# Designing a minibinder for a NIPSNAP domain

The target is a NIPSNAP domain-containing protein from the TACK group of archaea. Its site combines a hydrophobic helical surface, a strand edge and neighboring loops, with charged residues around the rim.

Target sequence: MLYIFNFNLKEYKVMEYQKFIKENEKTMVEHAPKGWKYMGTYFYVLGFGPYTAAQFWEISDYADFDTFRNHEDPTWLKLMERSMEFGTPEPTPAWLLREAGDTKITEPKKKP

Starting binder, 63 residues: NDYDNKVIQNVFIRRRDAQGEERRKLLPIILSADLSKEERIAEVERRVAKLGEKDGWELIRIL

Computed backbone of the complex, before any changes:
């Protein structure tokens, strides 16, 4: 499953944010919640969408949100706090996508 | 159906533990995609207020 965190960057902060990601990306991955695979940080280039950037993570199932919500690693949390300094104050949603079948066979966890 | 029509709003929350030390966490709140942005934010605030009453969590920021 693909987790997408959308956000908007402050004007004139895009280069500073890119530098922040380059400098801290390895540490962020090392301190991330178990089961969360970092896929990259991307800027929206085409279209006039509501977001400037997105960060992509791969997870296996819905139980990986339990790991995420219980993750209290101080280094990871401090990096998340620092990253928000580059963003606008307006809240933005995150998305969770699952594979649409024949591209990869991944069976979603079914509730009894 | 209901599982495929969701969005996630992340929040930063804090509390003090039994030793008086500040604890922080990043909490993903799962909501209906049918909510407007305003309705989503109101629901987030309501759920965090319940965590405050139950476990002492308070809202720092809605991401």
């Amino acid at each position: 499953m693909l987790y997408i965190f959308n956000f908007n960057l402050k004007e004139y902060k895009v280069m500073e944010y890119q530098k922040f990601i380059k400098e801290n990306e390895k540490t962020m991955v090392e301190h991330a919640p178990k089961g969360w695979k970092y896929m990259g940080t991307y800027f929206y280039v085409l279209g006039f969408g509501p977001y400037t950037a997105a960060q992509f993570w791969e997870i296996s199932d819905y139980a990986d949100f339990d790991t995420f919500r219980n993750h209290e690693d101080p280094t990871w949390l401090k990096l998340m706090e620092r990253s928000m300094e580059f963003g606008t104050p307006e809240p933005t949603p995150a998305w969770l996508l699952r594979e649409a079948g024949d591209t990869k066979i991944t069976e979603p966890k079914k509730k009894p | 159906n209901d599982y495929d029509n969701k969005v996630i709003q992340n929040v930063f929350i804090r509390r003090r533990d039994a030793q008086g030390e500040e604890r922080r966490k990043l909490l993903p709140i799962i909501l209906s995609a049918d909510l407007s942005k305003e309705e989503r934010i109101a629901e987030v605030e309501r759920r965090v207020a319940k965590l405050g009453e139950k476990d002492g969590w308070e809202l720092i920021r809605i991401l």

Every complex here is a model, and every binding outcome is a prediction rather than a measurement. Substitutions are made in the binder, and each candidate is compared with the baseline, the best design so far.

## Candidate 1

For binding, is the R23I, K25I, R40K variant an upgrade or a downgrade? A large predicted downgrade. In the baseline, binder Arg23 forms a salt bridge with target Glu72, and binder Lys25 hydrogen-bonds to the backbone of target Arg69. Isoleucine side chains can do neither, but the variant cannot be placed reliably, so the cause is uncertain.

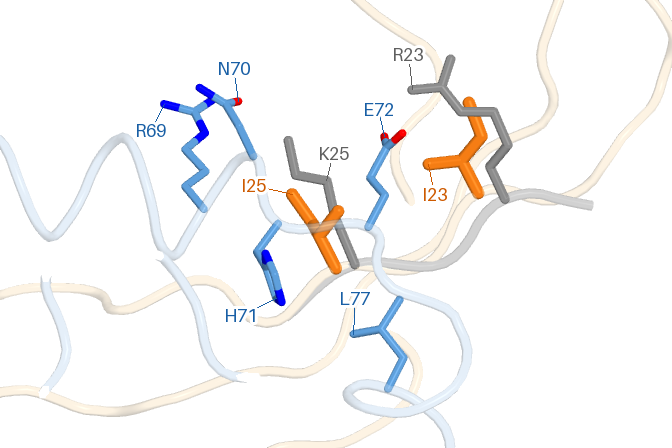
K25I and R23I near target Arg69, Glu72 and Leu77, with old side chains gray, new ones orange and target residues blue. The close-ups each come from a single predicted structure, whose polar contacts are dashed; the discussion ignores those that don't recur across predictions.

## Candidate 2

How does L27E change predicted affinity? It probably raises it. Leucine in the binder's second strand only rests against target Arg69. Glutamate keeps that contact and adds a salt bridge, which likely outweighs some lost packing by binder Phe12. This becomes the baseline.

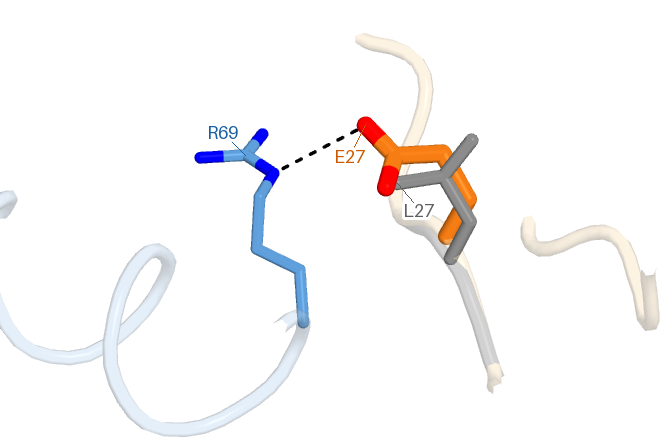
L27E beside target Arg69.

## Candidate 3

Will D4L let the binder engage the target more strongly? No, less strongly, the model predicts. Aspartate in the binder's opening loop pairs with target Arg98, whereas leucine finds no steady partner. The lost charge pair is a plausible cause.

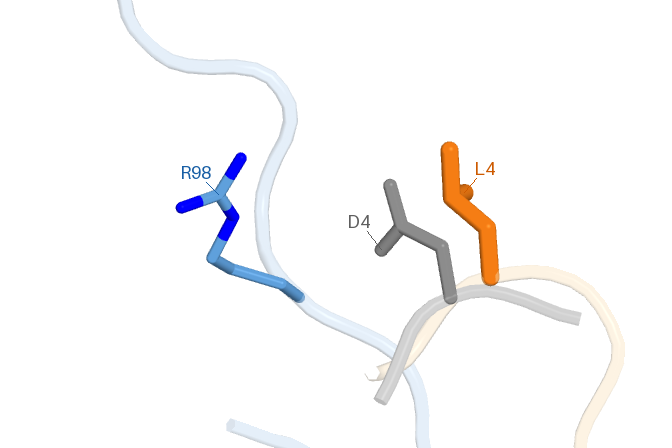
D4L with target Arg98.

## Candidate 4

In what direction, if any, would L26I move predicted binding? It stays put. Both side chains lie against target Phe68 and Met80, and isoleucine also reaches Leu77. This greasy patch seems to accept either shape. The baseline keeps leucine.

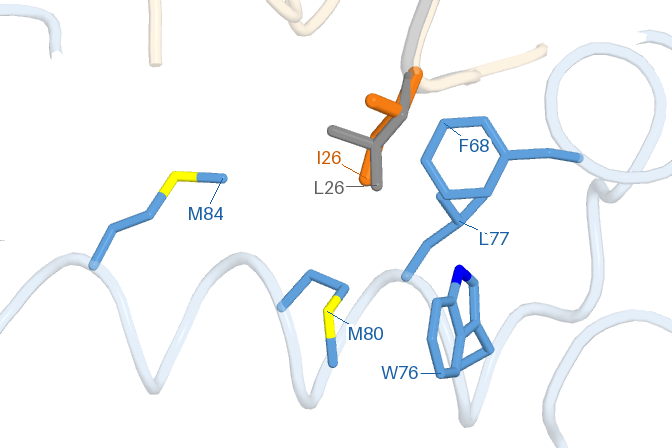
L26I among target Phe68, Leu77 and Met80.

## Candidate 5

Do K25R, L26I and S36T amount to an upgrade or a downgrade? Neither; the prediction is a sideways move. Binder Arg25 leans on target Arg69, which lysine only grazed, and binder Ile26 again reaches target Leu77. Position 36 remains off the interface, while binder Leu63 loses some contact. None is kept.

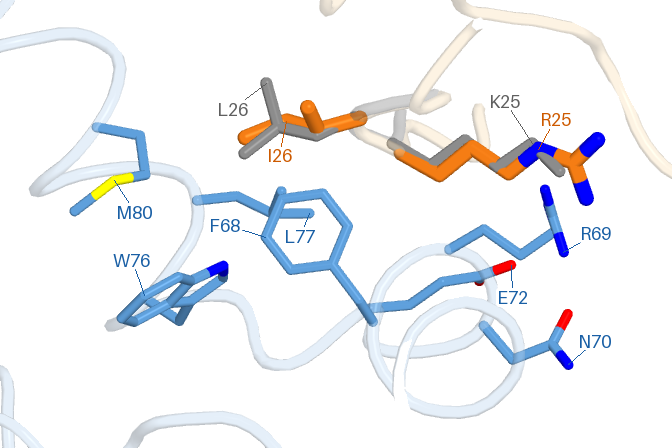
L26I and K25R near target Phe68, Arg69, Leu77 and Met80.

## Candidate 6

How does L63M change predicted affinity? It probably leaves it unchanged. The binder's last residue stops touching target Phe5 but retains packing on Met84 and a backbone hydrogen bond with Thr92. The Phe5 contact appears dispensable. The baseline stands.

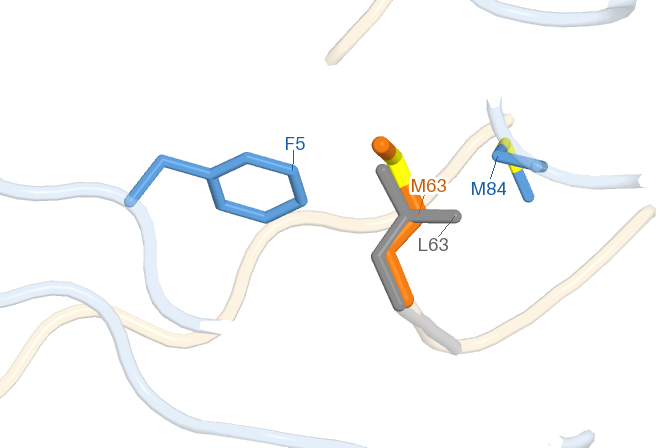
L63M with target Phe5 and Met84.

## Candidate 7

Will E27W strengthen the hold on the target? No, it is predicted to weaken it. Tryptophan still lies against target Arg69 but forfeits the salt bridge. Binder Lys25 gains one with target Glu72, apparently without making up the difference.

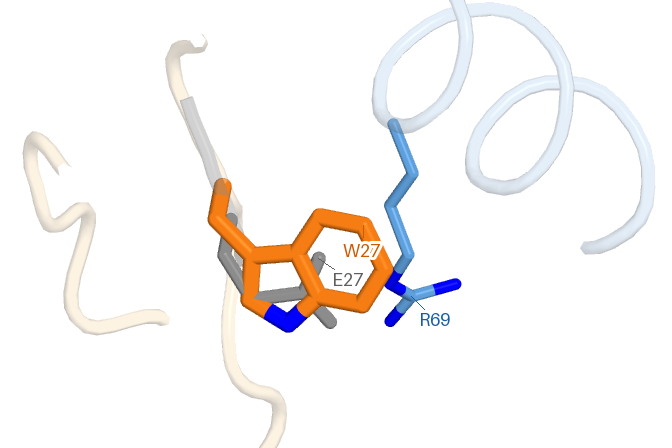
E27W beside target Arg69.

## Candidate 8

Which way, if any, would E27Q, I62K and L63I move predicted binding? Steeply downward, with no trustworthy bound arrangement. The substitutions remove the charge facing target Arg69, put a charge where binder Ile62 packed on target Pro91, and reshape the terminus beside target Met84. Their separate effects are unknown.

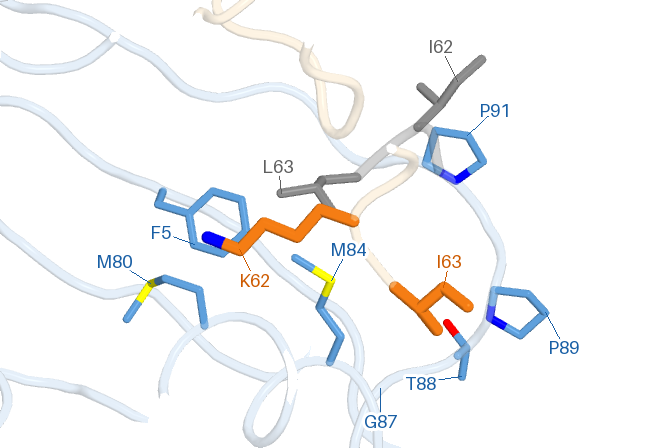
L63I and I62K, overlaid on the baseline's pose, near target Phe5, Met84 and Pro91.

## Candidate 9

Is the K25D, E27Y, L63V variant an upgrade or a downgrade? A severe downgrade in the prediction. Binder position 25, previously grazing the target, reverses charge; position 27 loses the acid that paired with target Arg69; and position 63 shortens beside target Phe5 and Met84. No dependable complex emerges to show which matters.

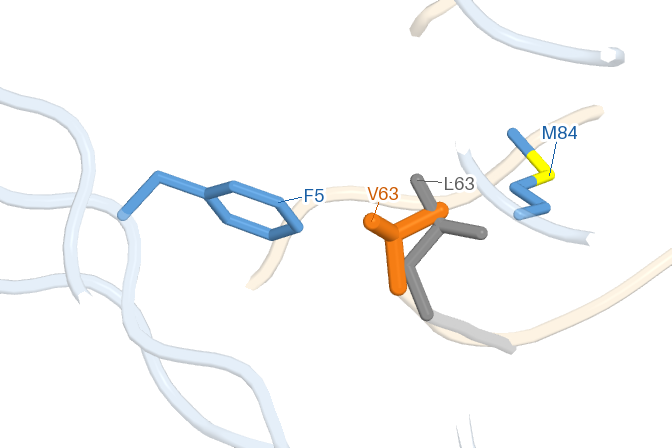
L63V, overlaid on the baseline's pose, with target Phe5 and Met84.

## Candidate 10

What does N1Q do to predicted affinity? Probably nothing. The binder's first residue trades a hydrogen bond with target Tyr62 for a glancing touch, suggesting that this bond contributes little. Asparagine stays.

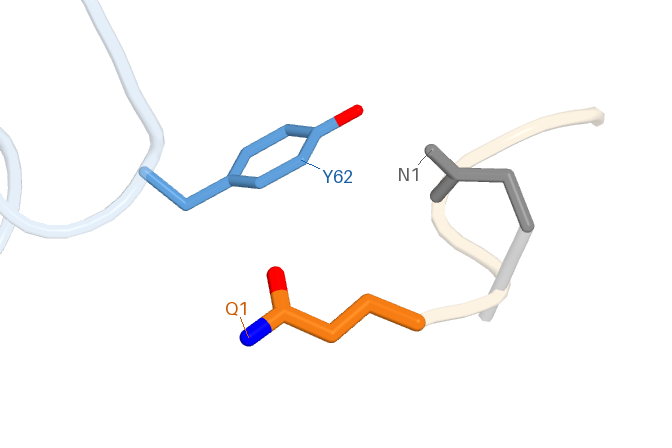
N1Q near target Tyr62, with the old binder overlaid on the new pose.

## Candidate 11

Will N1Q, P28V and R61W let the binder engage more strongly? No, far less strongly, by prediction. Binder Pro28 nestles against target Phe65, Phe68 and Arg69; valine packs only on the two rings. Binder Trp61 touches target Glu81 and Met84 but lacks arginine's hydrogen bond to the target's Thr88 backbone. N1Q was harmless alone, so suspicion falls on the other two.

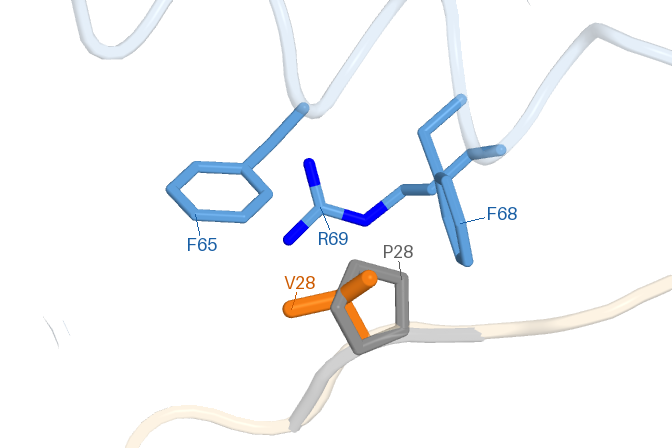
P28V with target Phe65, Phe68 and Arg69.

## Candidate 12

In what direction, if any, would Q9A move predicted binding? Downward. Glutamine in the binder's first strand hydrogen-bonds to the backbone of target Thr92. Alanine cannot, and binder Leu63 also loses a bond to that residue, so this stretch is probably less well anchored.

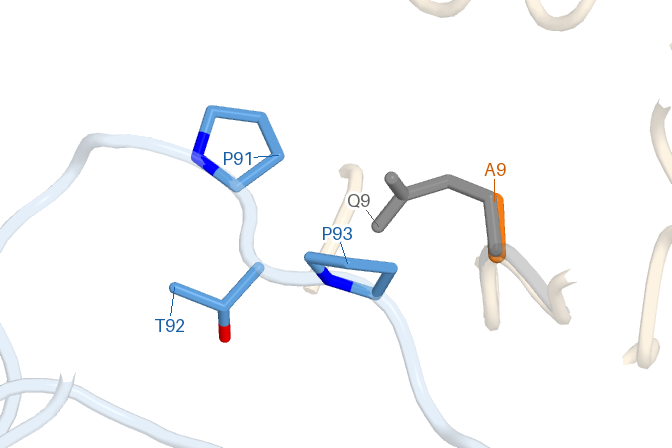
Q9A beside target Pro91, Thr92 and Pro93.

## Candidate 13

Are E27F, R61V and L63A together an upgrade or a downgrade? Neither; predicted binding holds level. Bonds to target Arg69 and Thr88 disappear from positions 27 and 61, though packing on target Arg69 and Met84 persists. Binder Phe12 regains target Leu77 and Met80, which may compensate. The salt bridge from position 27 thus looks helpful but not essential. The baseline is unchanged.

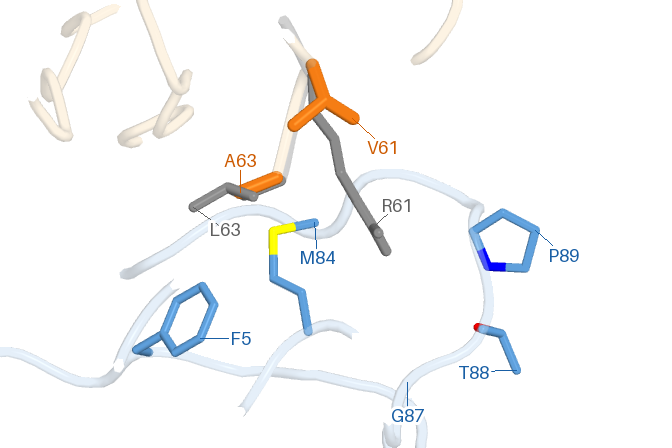
L63A and R61V near target Phe5, Met84 and Thr88.

## Candidate 14

How does I8V change predicted affinity? It probably stays the same. Valine, one carbon smaller, preserves isoleucine's packing on target Tyr3, Phe65 and Ala94, and its backbone pairing with Ala94. Both suit a strand, and the baseline retains isoleucine.

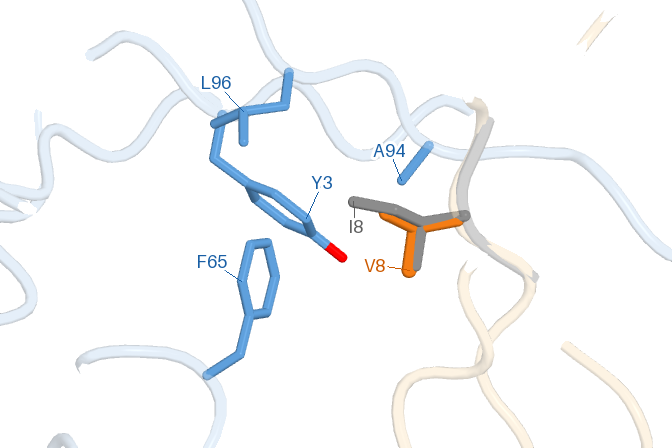
I8V among target Tyr3, Phe65 and Ala94.

## Candidate 15

Will V7R, I8H and K25R tighten binding? No, the prediction is much weaker, and the binder finds no convincing position. Polar histidine replaces the isoleucine packed against target Tyr3 and Phe65, while arginine replaces a valine skimming target Pro93 to Trp95. Candidate 5 tolerated K25R, so the first-strand changes are likelier causes.

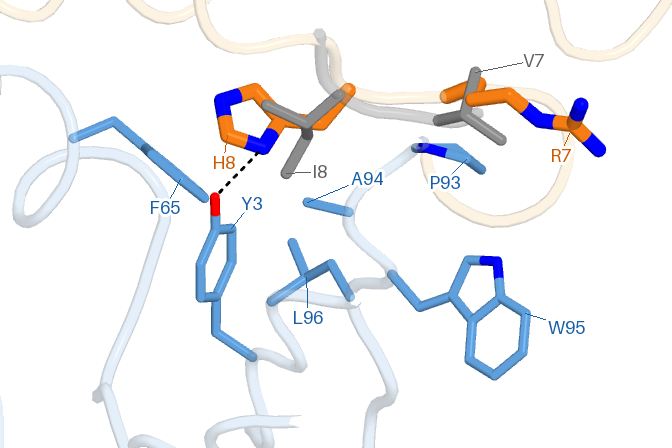
I8H and V7R near target Tyr3, Phe65, Pro93 and Ala94.

## Candidate 16

Which way, if any, would F12K, R24N and R61Y move predicted binding? Downward. Binder Lys12 forms a salt bridge with target Glu81 but gives up phenylalanine's packing, including on target Met84. Binder Asn24 loses arginine's bridge to Glu81, and binder Tyr61 keeps Met84 without bonding to target Thr88. One new charge pair seemingly cannot cover these losses.

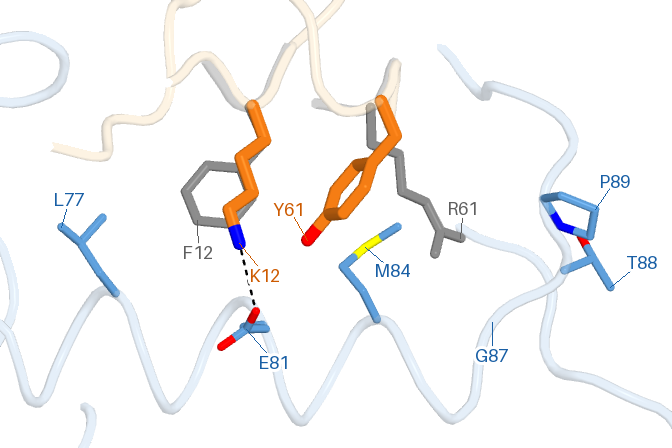
R61Y and F12K near target Glu81, Met84 and Thr88.

## Candidate 17

Is the R16I, L26I, I30F variant an upgrade or a downgrade? A predicted upgrade. Binder Phe30 reaches target Phe65, which isoleucine did not, and binder Ile26 adds target Leu77. Position 16 stays off the interface. L26I alone was neutral, making the aromatic contact an attractive explanation, though R16I could act indirectly. All three enter the baseline.

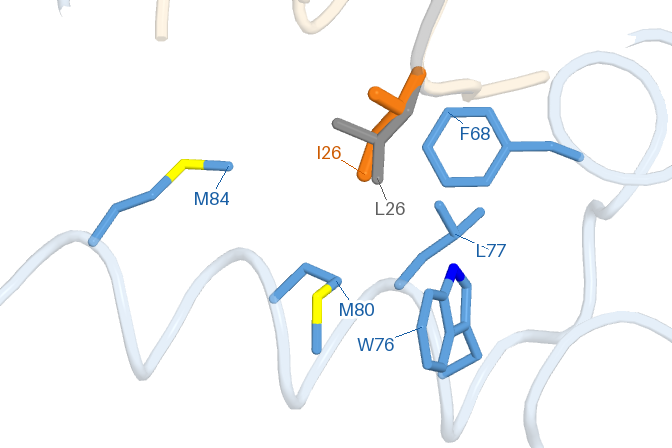
L26I with target Phe68, Leu77 and Met80.

## Candidate 18

How do I26L, P28M and R40M change predicted affinity? They probably lower it sharply. Binder Leu26 keeps isoleucine's partners, while binder Met28 extends to target Tyr3 and Trp36 but stops packing on Arg69. Binder position 40 shifts from target Pro93 to Pro91. Binder Gln9 and Ile41 lose their holds on target Thr92 and Pro91, hinting that the binder sits differently.

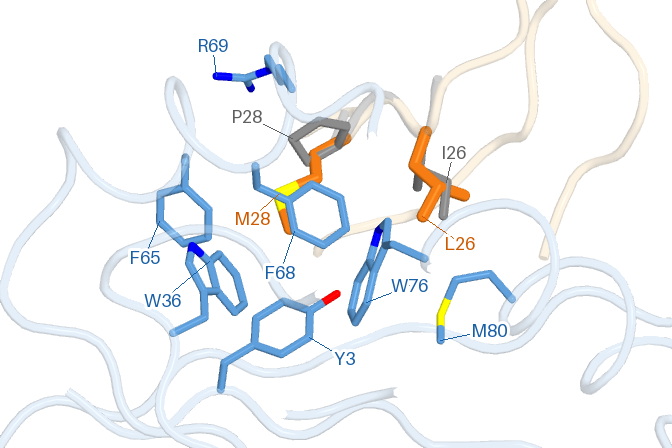
P28M and I26L near target Tyr3, Trp36, Phe65, Phe68 and Met80.

## Candidate 19

Will K25R, L31V and L63M let the binder engage more strongly? Yes, the model predicts so, although the contacts do not explain it. Binder Arg25 approaches the like charge of target Arg69, position 31 remains off the interface, and binder Met63 keeps target Met84 but loses Phe5 and Thr92. Binder Phe12 does regain target Met80. All three are carried forward.

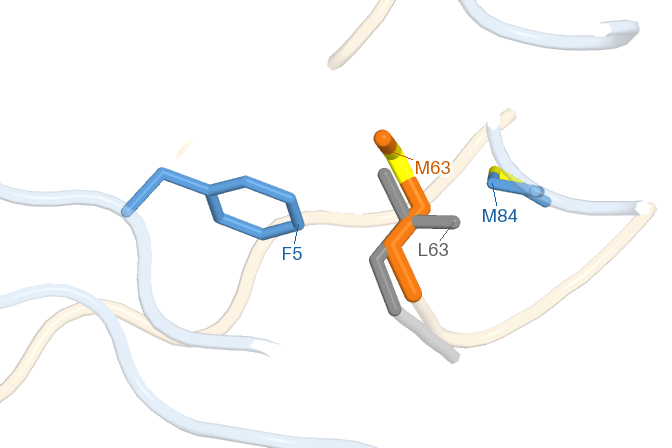
L63M beside target Phe5 and Met84.

## What this target wants

The best design is candidate 19, which carries R16I, K25R, L26I, L27E, I30F, L31V and L63M. It has a confidently modeled interface and is predicted to bind far better than the start.

Final binder: NDYDNKVIQNVFIRRIDAQGEERRRIEPIFVSADLSKEERIAEVERRVAKLGEKDGWELIRIM

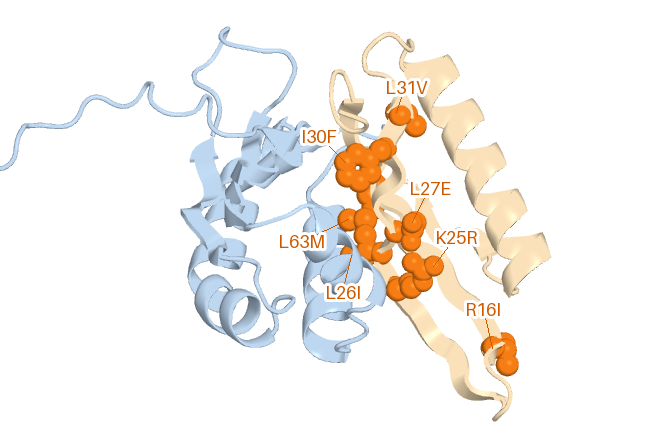
The final complex, with the target pale blue, the binder pale orange and side chains that differ from the start as orange spheres.

The predictions favor a hydrophobic center. Binder position 8 takes isoleucine or valine against target Tyr3, Phe65 and Ala94, and position 26 takes leucine or isoleucine against target Phe68 and Met80. Binder Phe12, Pro28 and Phe30 cover more of the helical surface, while binder Ile41 and Ile62 hold target Pro91.

Around that center, the models favor matched polar partners: binder Glu27 with target Arg69, binder Arg23 and Arg24 with target Glu72 and Glu81, and binder Gln9 with the target's Thr92 backbone. Binder Asp4 is worth keeping, although its bridge to target Arg98 is not evident in the final model. Binder positions 1 and 63 allow some variation.

The single substitutions to avoid are D4L, Q9A and E27W, each of which removes a polar bond. Replacing Pro28, or putting polar or charged side chains at binder positions 8, 12 or 62, also looks risky, though that evidence comes only from combined substitutions.